# A minibinder against an Actinomycetes Fe-S oxidoreductase

The starting design was a three-helix minibinder of 66 residues, set against a largely hydrophobic, helical surface of an Fe-S oxidoreductase from Actinomycetes. Every structure here, and every verdict on binding, was computed rather than measured.

Starting design: DDEEEYARDFLRLRNAVADALRRGVKDEAALRRLARQLKDFLSKYFGDDDEDEDFNFDFFRDFFNQ

Target, possibly one domain of the protein: MRPLLALVLRANRATSALVGLLAARVARWDGATCTDVDGLRVCAGARGRSFARGGTCYGDTYVTGSSPAAVSPERLRHERVHQEQWRRFGLLFPLLYALAGADPLRNRFETAAGLEDGGYRRAGR

Folding the sequences together gives this model.
């Protein structure tokens, strides 16, 4: 029925899984412990600069430091939307994200994931 | 249908990006055309089509030029 769509979505999910596995290996090397939370691999406790803005979603893997807020249910809900964006757009996602804008408060991928869930309300309005 | 159209548009665009990475696009006009294609795709499938002035072309150029 939709054979081309099925192929594209399979490829993008495989990409998200592969990117996520690589990110998890880097995160574990950087001291993180990884657990599965509702289909998202959460790697917390990383020390290096393997993430930005308090945490970064790489395909199926979210990498963050030691902050309890970074693994709150609200933040994980935000990051699962980024996981779905990876699964929809595959390797185009980083490029599309960059083209959507440099300011995360105006980036449509961030507003779709929920700015307050992502912690942006503390930026002062 | 419109979901099959998404898949065709996605594959066409993915191939254009892959070709740009393989050849190394040095011409700024070609890079801006590719960025416009990506932005048109984004607007068609993931958001409103209002003019976006917060365009991160510097990051985009660096991505292709290493």
């Amino acid at each position: 029925m939709r054979p081309l769509l099925a192929l594209v979505l399979r490829a993008n999910r495989a990409t998200s899984a592969l990117v996520g596995l690589l990110a998890a290996r880097v995160a574990r090397w950087d001291g993180a412990t990884c657990t599965d939370v509702d289909g998202l691999r959460v790697c917390a406790g990383a020390r290096g600069r393997s993430f930005a803005r308090g945490g970064t979603c790489y395909g199926d893997t979210y990498v963050t430091g030691s902050s309890p807020a970074a693994v709150s249910p609200e933040r994980l809900r935000h990051e699962r939307v980024h996981q779905e964006q990876w699964r929809r757009f595959g390797l185009l996602f980083p490029l599309l994200y960059a083209l959507a804008g440099a300011d995360p408060l105006r980036n449509r991928f961030e507003t779709a994931a929920g700015l307050e869930d992502g912690g942006y309300r503390r930026a002062g309005r | 249908d419109d979901e099959e159209e998404y898949a065709r548009d996605f594959l066409r665009l993915r191939n254009a990006v892959a070709d740009a990475l393989r050849r190394g696009v040095k011409d700024e006009a070609a890079l801006r055309r590719l960025a416009r294609q990506l932005k048109d795709f984004l607007s068609k499938y993931f958001g409103d089509d209002d003019e976006d002035e917060d365009f991160n072309f510097d990051f985009f150029r660096d991505f292709f030029n290493q």

The binder's first helix ran along target L4, L5 and V8 toward N12, F89 and L92. Its second helix covered target L96, L99 and F109, and its third lay against target L95 and A98, with an acidic loop joining these two helices. Each design was made from the template, meaning the best design up to that point.

## The acidic loop and the N-terminus

The first design changed F to Y at position 55 and ranked far higher than the start. Both rings packed from the loop against target L99. Binder A35 gained a contact with that leucine, while binder L42 and D48 lost theirs with target R108. The added hydroxyl showed no hydrogen bond to the target, so the contacts left the size of the gain unexplained. Y55 was carried forward.

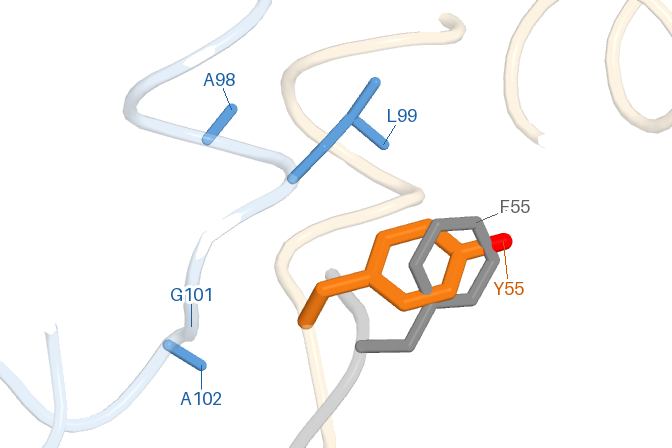
F to Y at position 55, with the old side chain in gray, the new one in orange, and target A98, L99, G101 and A102 in blue. The close-ups each come from a single predicted structure, whose polar contacts are dashed; some don't hold up in repeat predictions, and the text doesn't count them.

Combining D to Y at position 1, E to L at 4, E to Y at 53 and Y to F at 55 gave a much lower rank. The binder could no longer be placed reliably. In the template, D1 had formed a salt bridge with target R2, E4 had hydrogen-bonded to the backbone of target L4 and L5, and E53 had rested against target R106. Losing these acids may have added to the cost of giving up Y55.

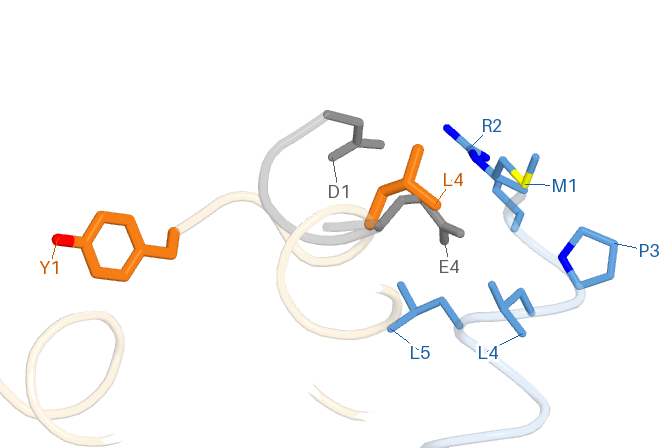
E to L at position 4 and D to Y at position 1, beside target R2, L4 and L5.

## The central patch around target F89 and L96

A design with E to D at position 4, F to Y at 10, L to F at 38 and D to N at 54 ranked lower. Binder Y10 added hydrogen bonds to target N12 and the F89 backbone, and binder F38 reached target L95. However, the shorter D4 lost the bonds to the backbone of target L4 and L5, and N54 traded a backbone bond with target A102 for a bond to the backbone of target R106. Those losses may have outweighed the additions.

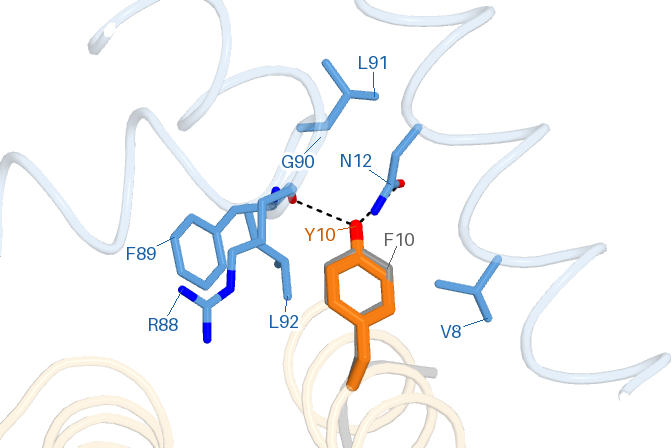
F to Y at position 10, among target V8, N12, F89 and L92.

With F to Y at position 10, L to M at 38, N to D at 56 and F to V at 63, the design ranked higher and became the template. Y10 again bonded to target N12 and the F89 backbone, while the flexible M38 touched target L95 as well as L96 and L99. Binder D56 kept the backbone bond to target A98, and V63 still met target L95. Since Y10 had also appeared in a lower-ranking design, the accompanying substitutions evidently mattered.

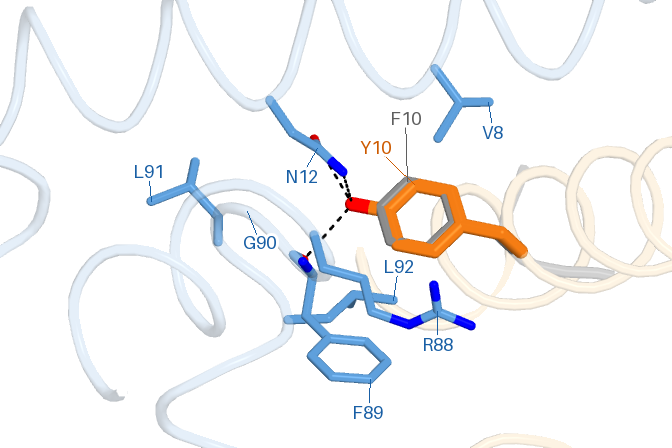
F to Y at position 10, with target N12 and the stretch from R88 to L92.

Changing Y to F at position 6, Y to Q at 10, L to I at 13 and F to L at 46 moved the design higher, and all four were kept. Binder Q10 held the bond to target N12 and also bonded to the backbone of target R88, as the hydroxyl of Y6 had done before. Glutamine may thus have met the polar needs of this spot while F6 extended its packing to target F89. Binder I13 stayed on target L92, and L46 on target F89 and F109.

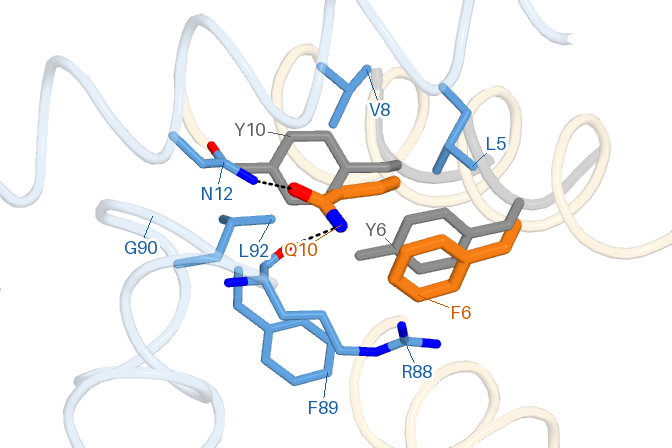
Y to Q at position 10 and Y to F at position 6, near target L5, N12, R88 and F89.

The pairing of K to R at position 39 with L to M at 42 ranked higher, and both entered the template. Their partners did not change: R39 bonded to the backbone of target L99, and M42 lay among target L96, L99, A100 and F109. Elsewhere, binder D49 gained a salt bridge with target R108. That bridge or a closer fit by methionine could have helped, but neither substitution was tested alone.

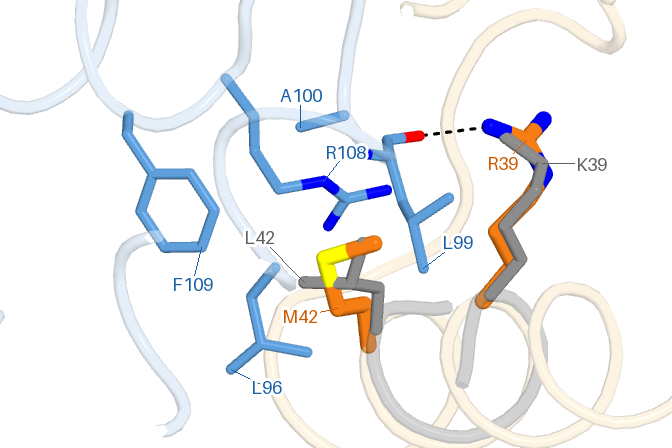
L to M at position 42 and K to R at position 39, beside target L96, L99, A100 and F109.

Q to F at position 10, L to F at 46, Y to F at 55 and D to N at 56, all returns to starting residues, ranked far lower. Binder F10 touched target V8 and N12 but could not replace glutamine's hydrogen bonds, and the bridge from D49 to target R108 disappeared. The other three positions kept most of their contacts. Lost polar interactions and the removal of Y55 were both plausible causes.

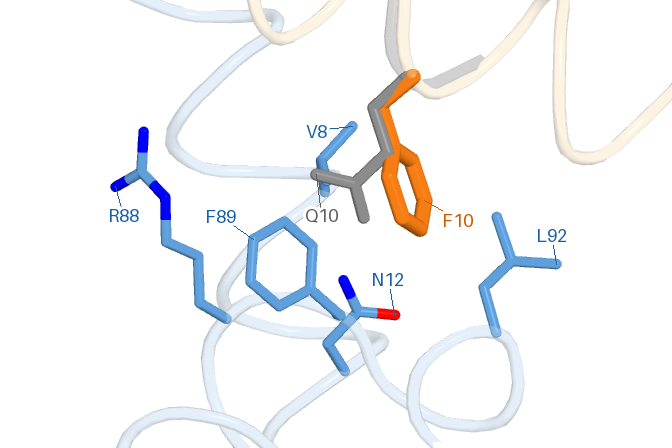
Q to F at position 10, facing target V8, N12, R88, F89 and L92.

Another design carried Q to F at position 10, I to L at 13, M to L at 42 and F to A at 59, and it fell far below the template. The hydrogen bonds from position 10 and the bridge to target R108 were again missing, this time with Y55 present. Binder L42 no longer reached target L99, and A59 offered target A98 much less surface. The cost may have been spread over several of these changes.

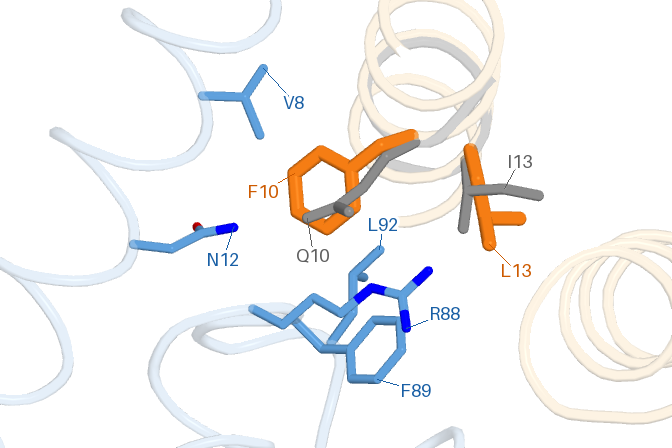
Q to F at position 10 and I to L at position 13, near target N12, F89 and L92.

## The third helix and target L95 and A98

Substituting F to L at position 64 and Q to N at 66 put the design far lower. Neither original residue had a steady target contact in the template, and L64 actually gained one with target L95, so the contacts did not account for the drop. One possibility was that F64 supported the binder's own fold.

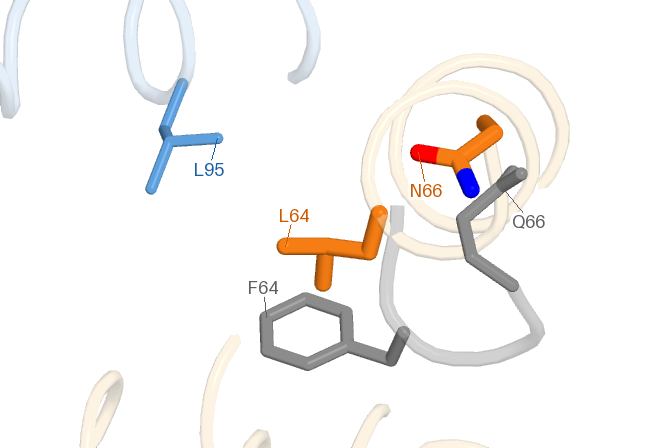
F to L at position 64 and Q to N at position 66, with target L95 and the old binder laid onto the new pose.

On its own, F to A at position 59 ranked lower. Alanine still touched target A98, but binder A35, M38 and R39 all lost contacts with target L99, even as D56 gained bonds to the target backbone. The large ring may have both buried surface and helped seat the neighbouring helix.

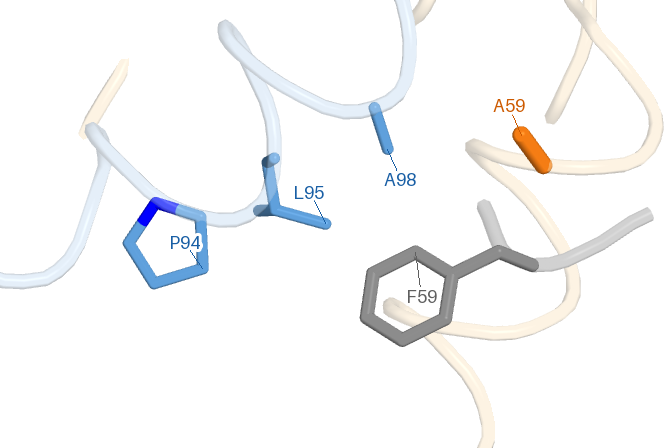
F to A at position 59, opposite target P94, L95 and A98.

D to E at position 1, V to A at 17, F to E at 41 and F to S at 59 together ranked much lower. Binder E1 lost the salt bridge with target R2, while A17 and S59 only grazed target L95 and A98, respectively. Binder F41 had lain against target F89 and L96, where glutamate made no lasting contact. A charge probably suited that greasy patch poorly, although binder E4 also lost its bonds to the target backbone.

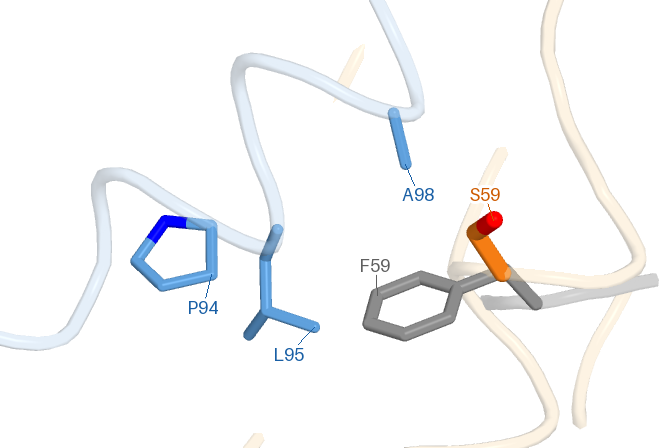
F to S at position 59, next to target P94, L95 and A98.

## The first two helices and the adjoining loop

The design with F to E at position 6, A to Y at 7, Q to I at 10 and D to W at 52 ranked far lower and had no dependable pose. In the template, F6 had packed against target L5, R88 and F89, and the small A7 had fitted against target L4, L5 and V8. A charge at the first site and bulk at the second may have disrupted that fit, while isoleucine could not make the bonds of Q10. Binder D52 had had no regular partner.

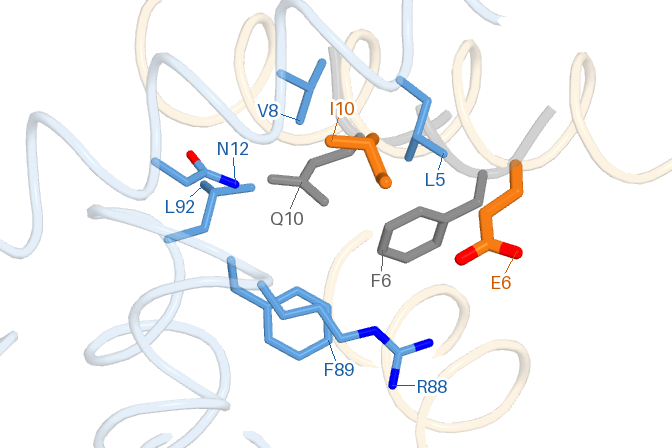
Q to I at position 10 and F to E at position 6, laid onto the template's pose near target L5, N12, R88 and F89.

R to M at position 14, L to F at 46, Y to F at 55 and D to L at 56 produced a far lower rank, with the binder's placement uncertain. Binder R14 had only brushed the target, whereas L46 had sat among target F89, R108 and F109, and Y55 and D56 had held the loop against target L99 and A98. Removing Y55 probably contributed, but the other effects could not be separated.

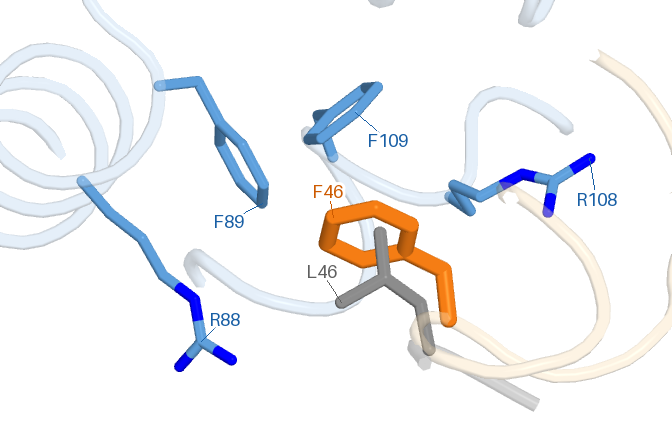
L to F at position 46, among target R88, F89, R108 and F109.

When E to K at position 3, Q to N at 10, Y to I at 45 and L to S at 46 were combined, the design ranked much lower. No trustworthy pose emerged, leaving only the old contacts as a guide. Binder K3 would have put a positive charge near target R2, and N10 may have been too short to span target N12 and the R88 backbone. Serine would have removed hydrophobic cover from target F89 and F109. Binder Y45 had made no consistent contact.

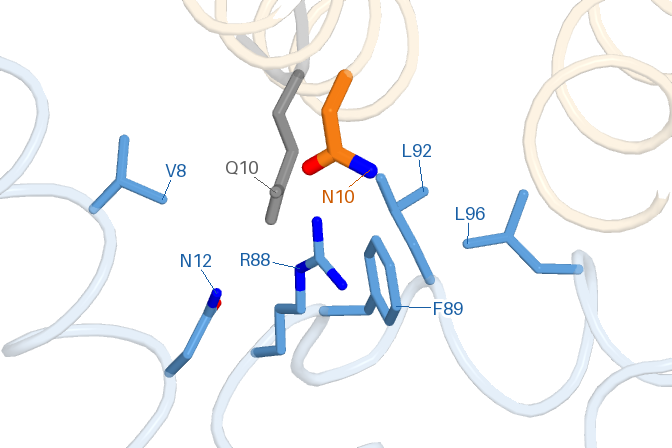
Q to N at position 10, laid onto the template's pose beside target N12, R88, F89 and L92.

A single substitution, R to K at position 36, left the rank about level, and the template was retained. Neither side chain engaged the target steadily, and the positive charge was preserved, which probably explained the tolerance.

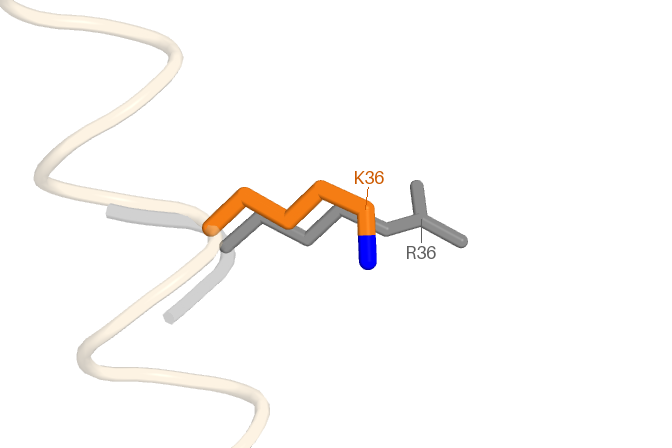
R to K at position 36, with no target residue close enough to be drawn.

F to L at position 6, I to Y at 13, A to L at 35 and D to L at 54 sent the design far lower, without a reliable bound arrangement. Binder I13 and A35 had lain against target L92 and L99, respectively, so larger residues may have crowded those sites. The design also gave up the ring beside target F89 and made position 54 hydrophobic, where the loop's backbone had bonded to target A102.

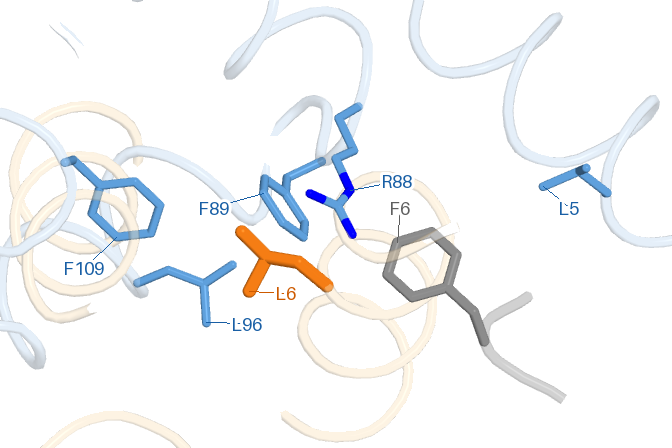
F to L at position 6, laid onto the template's pose near target L5, R88 and F89.

## The whole interface

The best design overall was the template formed when K to R at position 39 and L to M at 42 were added. It also carried F6, Q10, I13, M38, L46, Y55, D56 and V63 from earlier designs. It ranked far higher than the start, and its interface was predicted with confidence.

Final design: DDEEEFARDQLRIRNAVADALRRGVKDEAALRRLARQMRDFMSKYLGDDDEDEDYDFDFFRDVFNQ

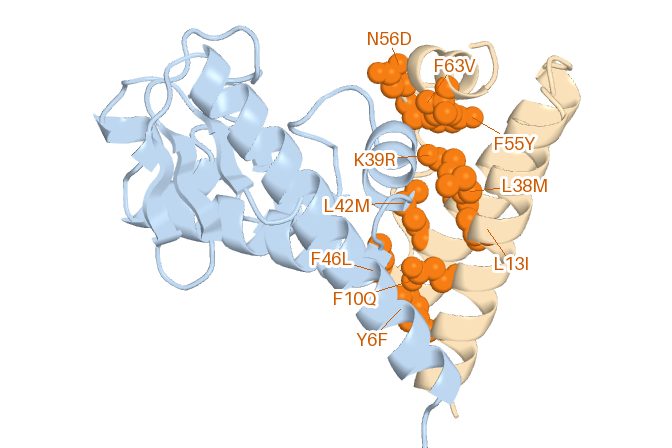
The final complex, with the target in pale blue, the binder in pale orange and the side chains that differ from the start as orange spheres.

The predictions favored a broad hydrophobic face with a few well-placed polar groups. The clearest evidence, from single substitutions, supported tyrosine over phenylalanine at binder position 55, against target L99, and phenylalanine over alanine at 59, against target A98. Support for the rest came from combinations. Binder F6, I13, M38, F41, M42 and L46 covered the patch formed by target F89, L92, L95, L96, L99 and F109. Glutamine at 10 bonded to target N12 and the R88 backbone, glutamate at 4 reached the backbone of target L4 and L5, and aspartates at 1 and 49 paired with target R2 and R108.

The predictions went against designs that put charged or small polar residues into the hydrophobic face, enlarged binder A7 or A35, shortened or removed E4, or replaced Q10, although each of these changes came with others. They also favored leaving the binder's F64 and Q66 as they were, even though neither held a steady contact with the target.